# Minibinder design against glutathione transferase

The target is glutathione transferase from Panaeolus cyanescens.

Target sequence: MVLKLYGSLTAAVMRVYCILLEKNVPFELIPVDLRKGENRTPEYLAKQPFGQIPCIDDDGFVLFESRAICHYIATKYAHQGPDLIPQDLEKNALYQQWASVEAFQFETKAVGVVTEAFYKPVFWGQEKNQTLYDEHLDKLGKTLDVYETVLSKQKYLVGDELTMVDLNHLPYAMLLGARGGTNIMQDESRPNVVRWFNELSSRDSWKAVLAKLAEQQQ

Starting binder sequence: GSVLDGSSLTPAQKEELARQLRDFLRNFYDDDMLSRLTDEQRRAFIRNFYDKLRDANPGLSPLDAASVIAEFFGLDPDDPDDESFLRELMRR

Predicted complex (target, then binder):
């Protein structure tokens, strides 16, 4: 059976979609209609108990959390597409370190920026809190200063080889520009961050994610 | 009957209003926040779209607007919680 990816092309689903394409994995995208609340039905909650997207069903193995799904896919299909998970003990430890940084130092702040600039006014009809927006943006800038130092010394966050943690940044890094009202990912005071992000976003896998997203909008 | 009984919209009118709602949602597709909303936040989200729909269509009755919103967002007028919310929307 072909792997089933449940969701729609939101940030977390785009993350999984990108990795499936990088690893050349055949899969079927099964729509979950968030506007109609399909994610809150008893049937869906049996697969994803938090009522969130995505989850996968891989021949009866159900898994949720986009980063866990990406890790499962990259491990199961380790022998096709690029090697995305380092196997050396110390490199793997650094990979796990940067996976935590991506989730807890980068994405949390990026979500805060996009929440104030976009989710609150567009989805909830609430006014942007400019003080909170500026605070999230400042903290994100400090995180990117750390990235800039690391990326001045090596091509990617873990070393000179691409890993999954680099790619995991793509959805929210894109949303900062598209929804966050900021060019922070393109700020030339951090030229190595700019180089890194532009290289990742130019990959065929990510372009295909964006093309699929454009089809969804028609 | 349903709280939505008496809606006067033709199928063509419903489709045009649904198209406007899809246009309002066009920015939603790249964001998983909708799947993380509490019930209160989801109601606030739907309320905002109801208001936008009515603002864009000044002659649209509260009943017709609520009918389109219920179909678009999958609100069940026979569910007590959804019925209560639909009545709240129509009072706006």
């Amino acid at each position: 059976m072909v792997l089933k990816l449940y969701g729609s092309l939101t940030a977390a689903v785009m993350r999984v979609y990108c990795i499936l394409l990088e690893k050349n994995v055949p899969f079927e995208l099964i729509p979950v209609d968030l506007r109609k609340g399909e994610n809150r039905t008893p049937e869906y909650l049996a697969k994803q108990p938090f009522g969130q997207i995505p989850c996968i069903d891989d021949d009866g193995f159900v898994l949720f959390e986009s980063r866990a799904i990406c890790h499962y896919i990259a491990t199961k299909y380790a022998h096709q597409g690029p090697d995305l998970i380092p196997q050396d003990l110390e490199k793997n430890a650094l990979y796990q370190q940067w996976a935590s940084v991506e989730a807890f130092q980068f994405e949390t702040k990026a979500v805060g920026v996009v929440t104030e600039a976009f989710y609150k006014p567009v989805f909830w009809g609430q006014e942007k809190n400019q003080t909170l927006y500026d605070e999230h943006l400042d903290k994100l800038g400090k995180t990117l200063d750390v990235y800039e130092t690391v990326l001045s010394k090596q091509k990617y966050l873990v070393g000179d080889e691409l890993t999954m943690v680099d790619l995991n940044h793509l959805p929210y890094a894109m949303l900062l520009g598209a929804r966050g009202g900021t060019n922070i990912m393109q700020d030339e005071s951090r030229p190595n961050v700019v180089r890194w992000f532009n290289e990742l976003s130019s990959r065929d896998s990510w372009k295909a994610v964006l093309a699929k997203l454009a089809e969804q909008q028609q | 009957g349903s709280v939505l009984d008496g809606s006067s919209l033709t199928p063509a009118q419903k489709e045009e209003l649904a198209r406007q709602l899809r246009d309002f949602l066009r920015n939603f597709y790249d964001d998983d926040m909708l799947s993380r909303l509490t019930d209160e936040q989801r109601r606030a989200f739907i309320r905002n779209f109801y208001d936008k729909l009515r603002d864009a269509n000044p002659g649209l009755s509260p009943l017709d607007a609520a009918s389109v919103i219920a179909e678009f967002f999958g609100l069940d007028p026979d569910d007590p919680d959804d019925e209560s919310f639909l009545r709240e929307l129509m009072r706006r």

All structures and binding outcomes here are computational predictions rather than measurements.

## Around the target's R35 and R40

Is predicted binding tighter, looser or the same with F73K, in the binder's helix 4?

Looser. The binder's F73 rests against the target's R35, whereas the lysine candidate cannot be placed reliably on the target. Trading a ring that can lie along arginine for a like charge is a plausible cause. The starting design remains the incumbent, the best design so far.

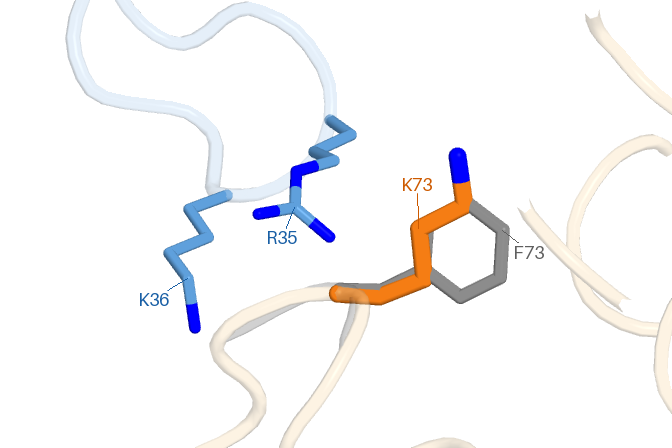
F73K laid onto the earlier pose near target R35 and K36, with the old side chain gray, the new one orange and target residues blue. Only one of the repeated predictions is pictured each time, with dashes for its possible hydrogen bonds; the description keeps to bonds found in a majority of the models.

After D39K in helix 3, how well is the binder expected to bind?

Probably about as well as the incumbent. The aspartate only grazes the target's R40, and the lysine finds no lasting partner, which may be why reversing the charge matters little. The binder's Y29 and F72 also lose contacts, at no evident cost. The change is not kept.

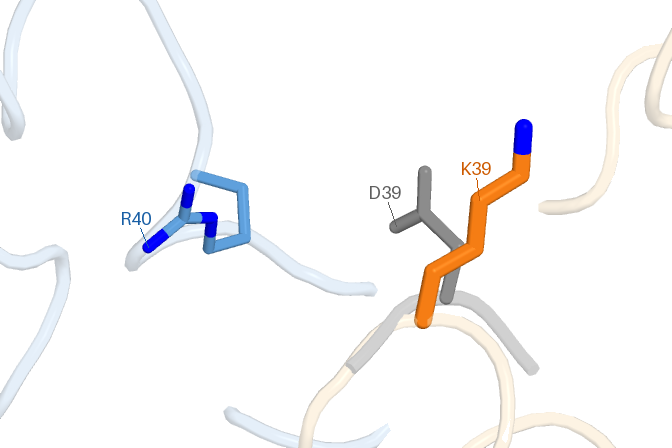
D39K beside target R40.

## The target's aromatic patch

Are F28Y in the binder's loop and N48H in helix 3, taken together, good or bad for predicted binding?

Very good. The binder's N48 hydrogen-bonds to the backbone of the target's V122, while H48 lays its ring against target F123, W124 and G125. The binder's Y28 gives up the contact F28 makes with target F123, and its D31 gains a salt bridge to target R179. The histidine's broader packing may help, but neither change can be credited alone. Both enter the new incumbent.

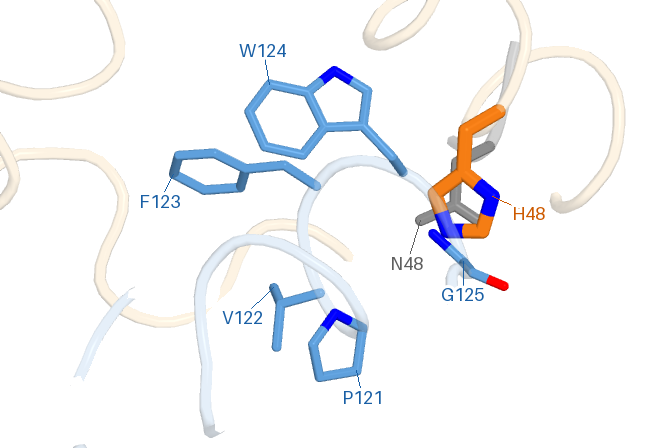
N48H beside the target stretch from P121 to G125.

Could you tell me whether M33R, in helix 2, improves the modelled affinity?

No, it drops sharply. The binder's M33 lies against the target's Y119 and F123, and arginine retains only Y119. The binder's D31 also loses its hydrogen bond to target Y119 and its salt bridge to target R179. A flexible, nonpolar side chain seems to suit these rings better than a charged one. M33 stays.

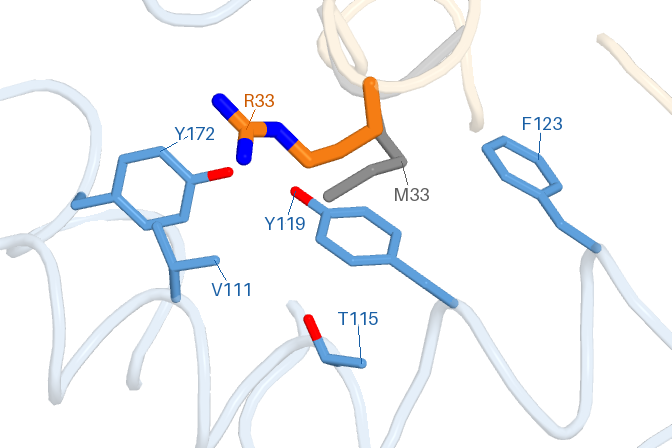
M33R among target residues including Y119, F123 and Y172.

What is your verdict on H48Y: tighter, looser or unchanged binding in the model?

Much looser. Histidine's packing against the target's F123, W124 and G125 gives way to a glancing touch on P121 and V122, and the binder's M33 slips off target F123. An aromatic ring alone is apparently not enough, perhaps because tyrosine is too large to sit where histidine does. The incumbent keeps H48.

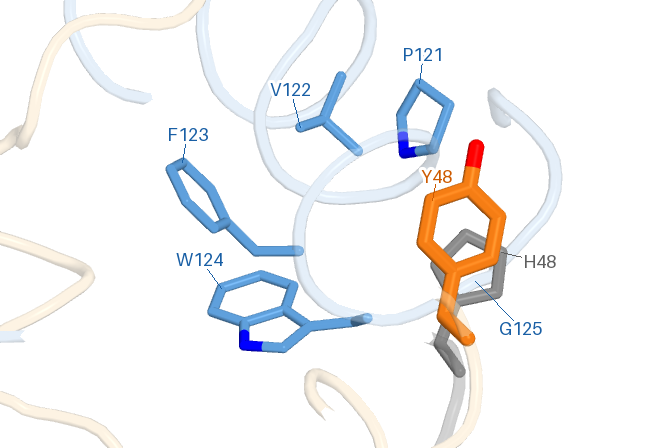
H48Y alongside target P121, V122, F123, W124 and G125.

With L37F, in the loop between helices 2 and 3, how does predicted binding fare?

Probably better than before. Leucine reaches the target's W124, while phenylalanine reaches both F123 and W124 and preserves the backbone hydrogen bond to target R40. The broader ring likely covers more of this aromatic surface. Other contacts shift too: the binder's Y28, D30 and D32 gain target R179, S8 and A11 respectively, while its D31 leaves target Y119. This candidate becomes the incumbent.

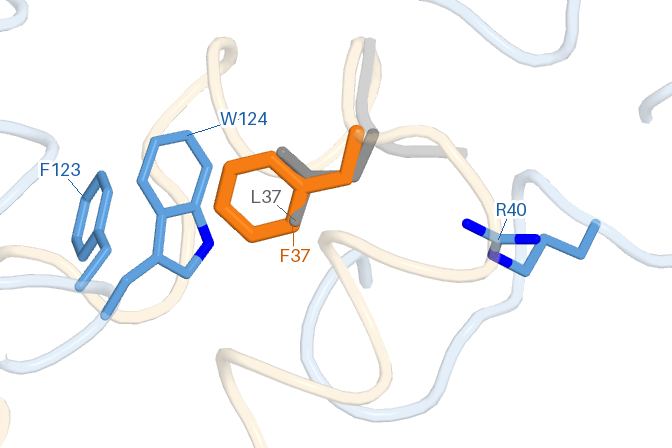
L37F with target R40, F123 and W124.

## The binder's central loop and helix 3

Good or bad for computed binding: D30L in the loop together with Q41W in helix 3?

Very bad. In the incumbent, D30 touches the target's S8 and Q41 touches the target's W124, each also making a hydrogen bond through its own backbone. With two hydrophobic replacements for these polar residues, the candidate has no trustworthy placement, so the blame cannot be divided. Neither change is kept.

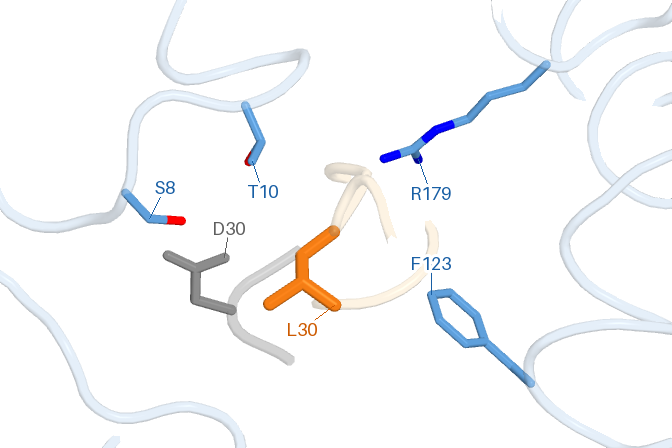
D30L laid onto the earlier pose, with target S8, T10, F123 and R179.

Does D30Y on its own raise the predicted affinity?

No, it falls. Tyrosine exchanges the contact with the target's S8 for packing against M14, M174, L175, R179 and L213, plus hydrogen bonds to target A11 and R179. Meanwhile, the binder's D32 loses its hold on target T10 and I53, and its Y28 leaves target R179. Accommodating the large ring may cost its neighbours more than the new contacts repay. The incumbent stands.

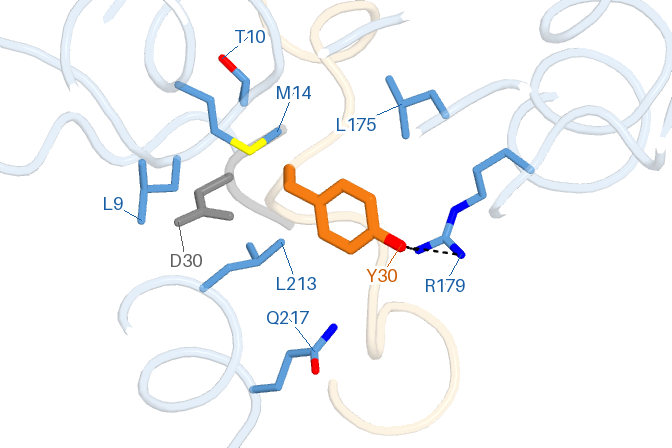
D30Y, with the old binder laid onto the new pose, near target M14, L175, R179 and L213.

Tighter, looser or the same: what is predicted for D30Q combined with A44Q in helix 3?

Tighter. The binder's Q30 retains the backbone hydrogen bond to the target's S8 and adds hydrogen bonds to target D33 and the backbone of target L34 and R35. Glutamine is longer than aspartate, neutral and able to donate hydrogen bonds, which should suit an acidic partner. The binder's Q44 touches target W124, as alanine does, and also bonds to its backbone. Either change could account for the gain, and both are carried forward.

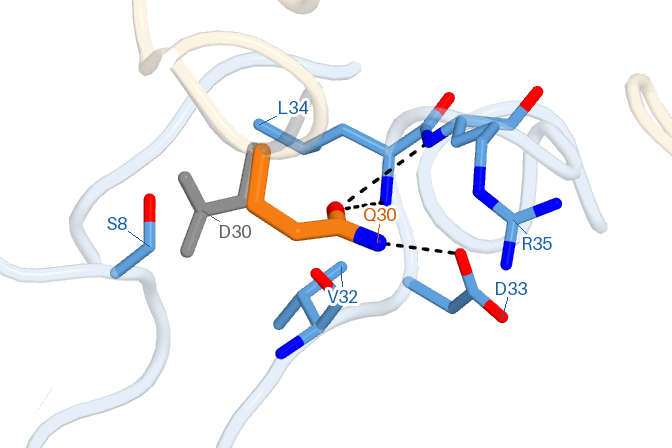
D30Q with target S8, V32, D33, L34 and R35.

How well should the binder bind, according to the model, after F45L in helix 3?

Probably less well. Both side chains touch the target's F123, but with leucine the binder's Y28 loses target V122, its M33 loses target F123, and its Q44 loses the hydrogen bond to target W124. The larger, flat ring may help seat these neighbours on the aromatic patch. F45 is retained.

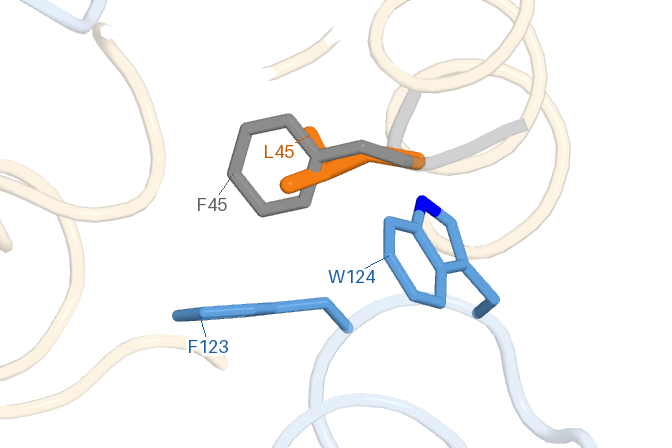
F45L next to target F123 and W124.

## Between the target's R35 and F123

Is F72Y, in helix 4, good or bad for modelled binding?

Neither. Both residues lie against the target's R35 and hydrogen-bond to it through their backbone, so the added hydroxyl seems to contribute little. The binder's Q30 picks up a contact with target L34 without a clear benefit. The incumbent keeps F72.

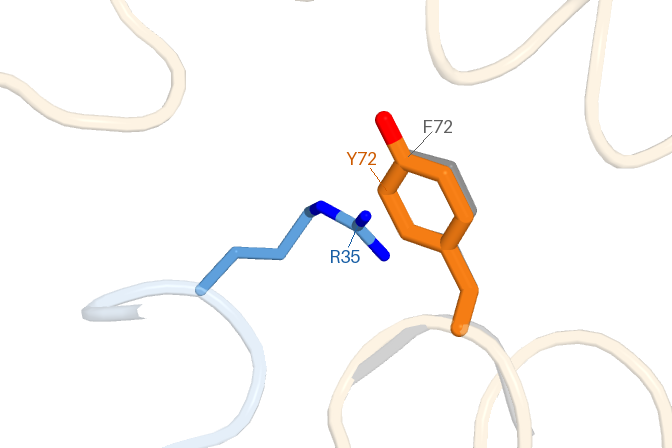
F72Y beside target R35.

Would you say that Y29E, in the binder's loop, improves the computed affinity?

Yes, it improves. The incumbent's Y29 rests on the target's R35, whereas glutamate only brushes it, so direct contact does not explain the gain. Attraction between opposite charges, which acts even without close packing, is a reasonable inference. E29 joins the incumbent.

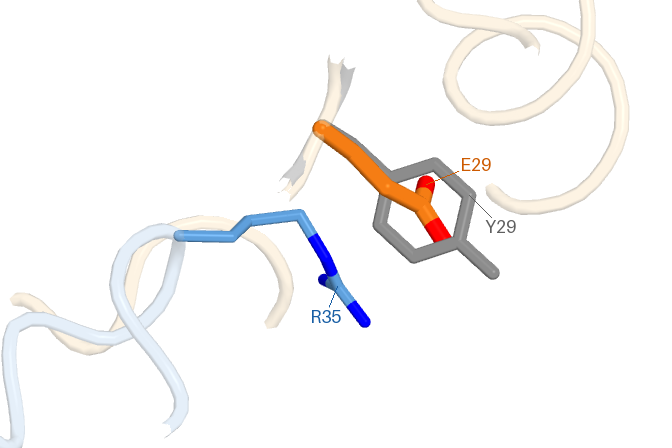
Y29E near target R35.

Does F37Q leave predicted binding tighter, looser or the same?

Looser. Glutamine makes a backbone hydrogen bond to the target's R40 but gives up the ring's packing against target F123 and W124. The binder's Q30 also trades target S8 and D33 for L9 and L213. Together with L37F, this suggests that the patch favors a broad nonpolar face over a polar amide here. F37 stays.

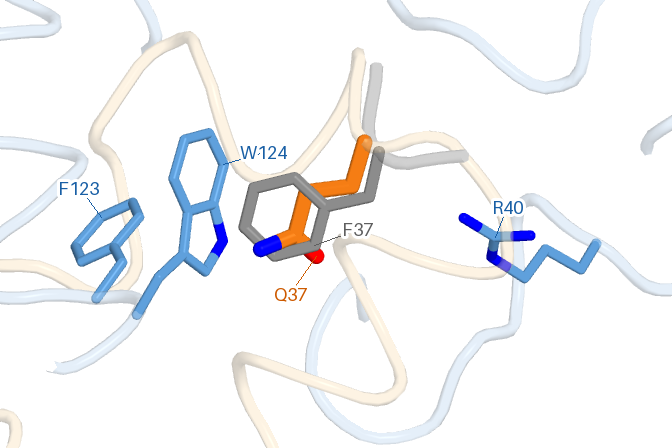
F37Q with target R40, F123 and W124.

After E29K, how well is the candidate expected to bind?

Probably less well than the incumbent. Lysine, like glutamate, makes only marginal contact with the target's R35. Repulsion between positive charges would explain the decline and agrees with the gain from Y29E. The binder keeps E29.

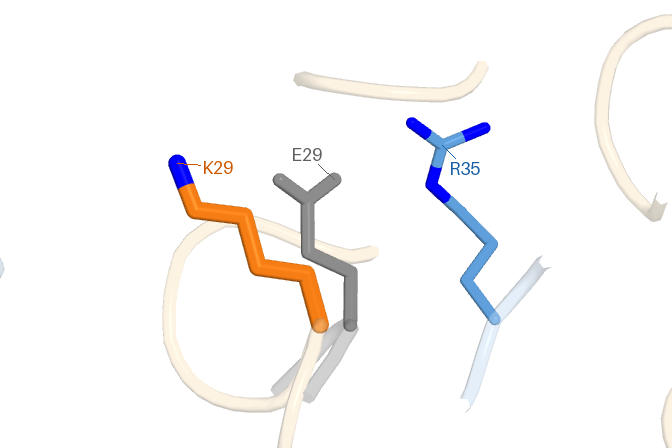
E29K beside target R35.

Is L34I, in the binder's helix 2, good or bad for predicted binding?

Good. The binder's leucine touches the target's L34 and F123, while isoleucine touches only target L34, so the contacts leave the improvement unexplained. Isoleucine branches closer to the backbone and might fit more comfortably, though that is conjecture. This candidate takes over as the incumbent.

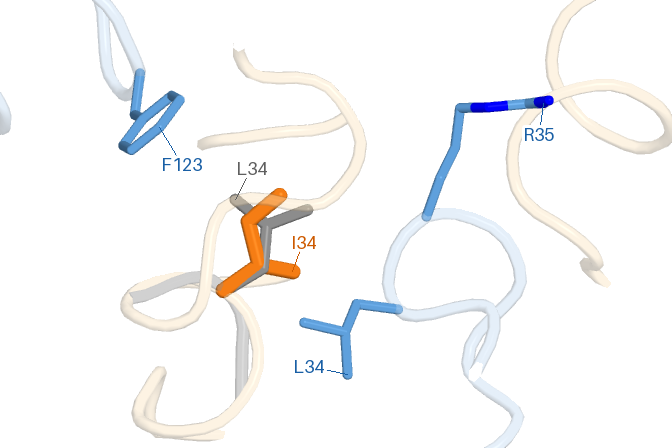
The binder's L34I with target L34, R35 and F123.

Can you say whether D31E, in the binder's loop, increases the modelled affinity?

No, it holds about steady. Both acids lie against the target's F123 and form a salt bridge with target R179, suggesting that the shared charge matters more than the length. Nearby contacts reshuffle, with the binder's I34 reaching target F123 and its Q30 losing a hydrogen bond to target R35. D31 remains.

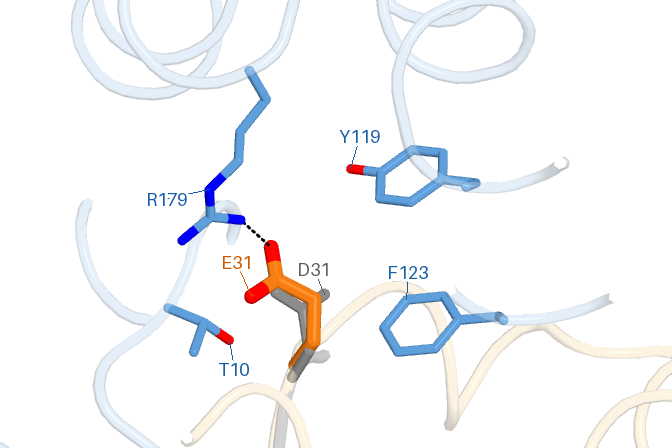
D31E among target T10, Y119, F123 and R179.

## The whole interface

The best design carries F28Y, Y29E, D30Q, L34I, L37F, A44Q and N48H. It is predicted to bind far better than the starting design, and its interface is modelled with confidence.

Final binder sequence: GSVLDGSSLTPAQKEELARQLRDFLRNYEQDDMISRFTDEQRRQFIRHFYDKLRDANPGLSPLDAASVIAEFFGLDPDDPDDESFLRELMRR

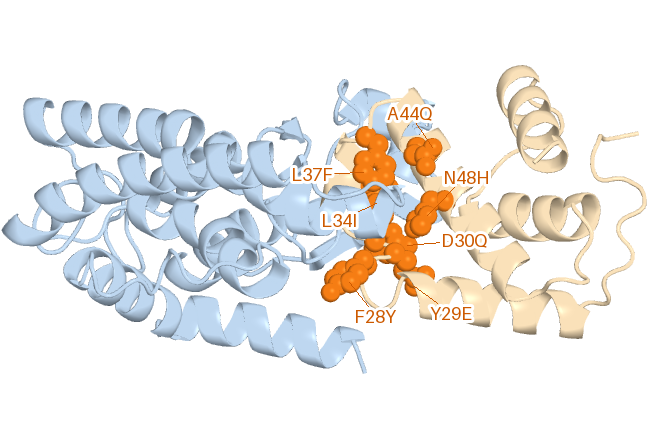
The final complex, with the target pale blue, the binder pale orange and side chains that differ from the start as orange spheres.

The predictions favor a binder that covers the target's Y119, F123 and W124 with well-fitted, mostly nonpolar side chains: methionine at 33, phenylalanine at 37 and 45, and a compact histidine at 48. The binder's Q41 and Q44 add hydrogen bonds at target W124, and its Y28 packs against target F118, F123 and R179.

Around the target's L34 and R35, they favor isoleucine at binder position 34, rings at 72 and 73, and glutamate at 29, which forms a salt bridge with target R35 in the final model. Either acid at binder position 31 pairs with target R179. The binder's Q30 supplies a network of hydrogen bonds, though it, Y28 and Q44 are tested only in paired changes. Its D32, S35, R36 and R42 also form hydrogen bonds but are never varied.

The predictions disfavor positive charge at binder positions 29, 33 and 73, tyrosine at 30 or 48, the pairing of L30 with W41, and giving up the ring at 37 or 45. Extra contacts appear to be worth little when they displace those of neighbouring residues.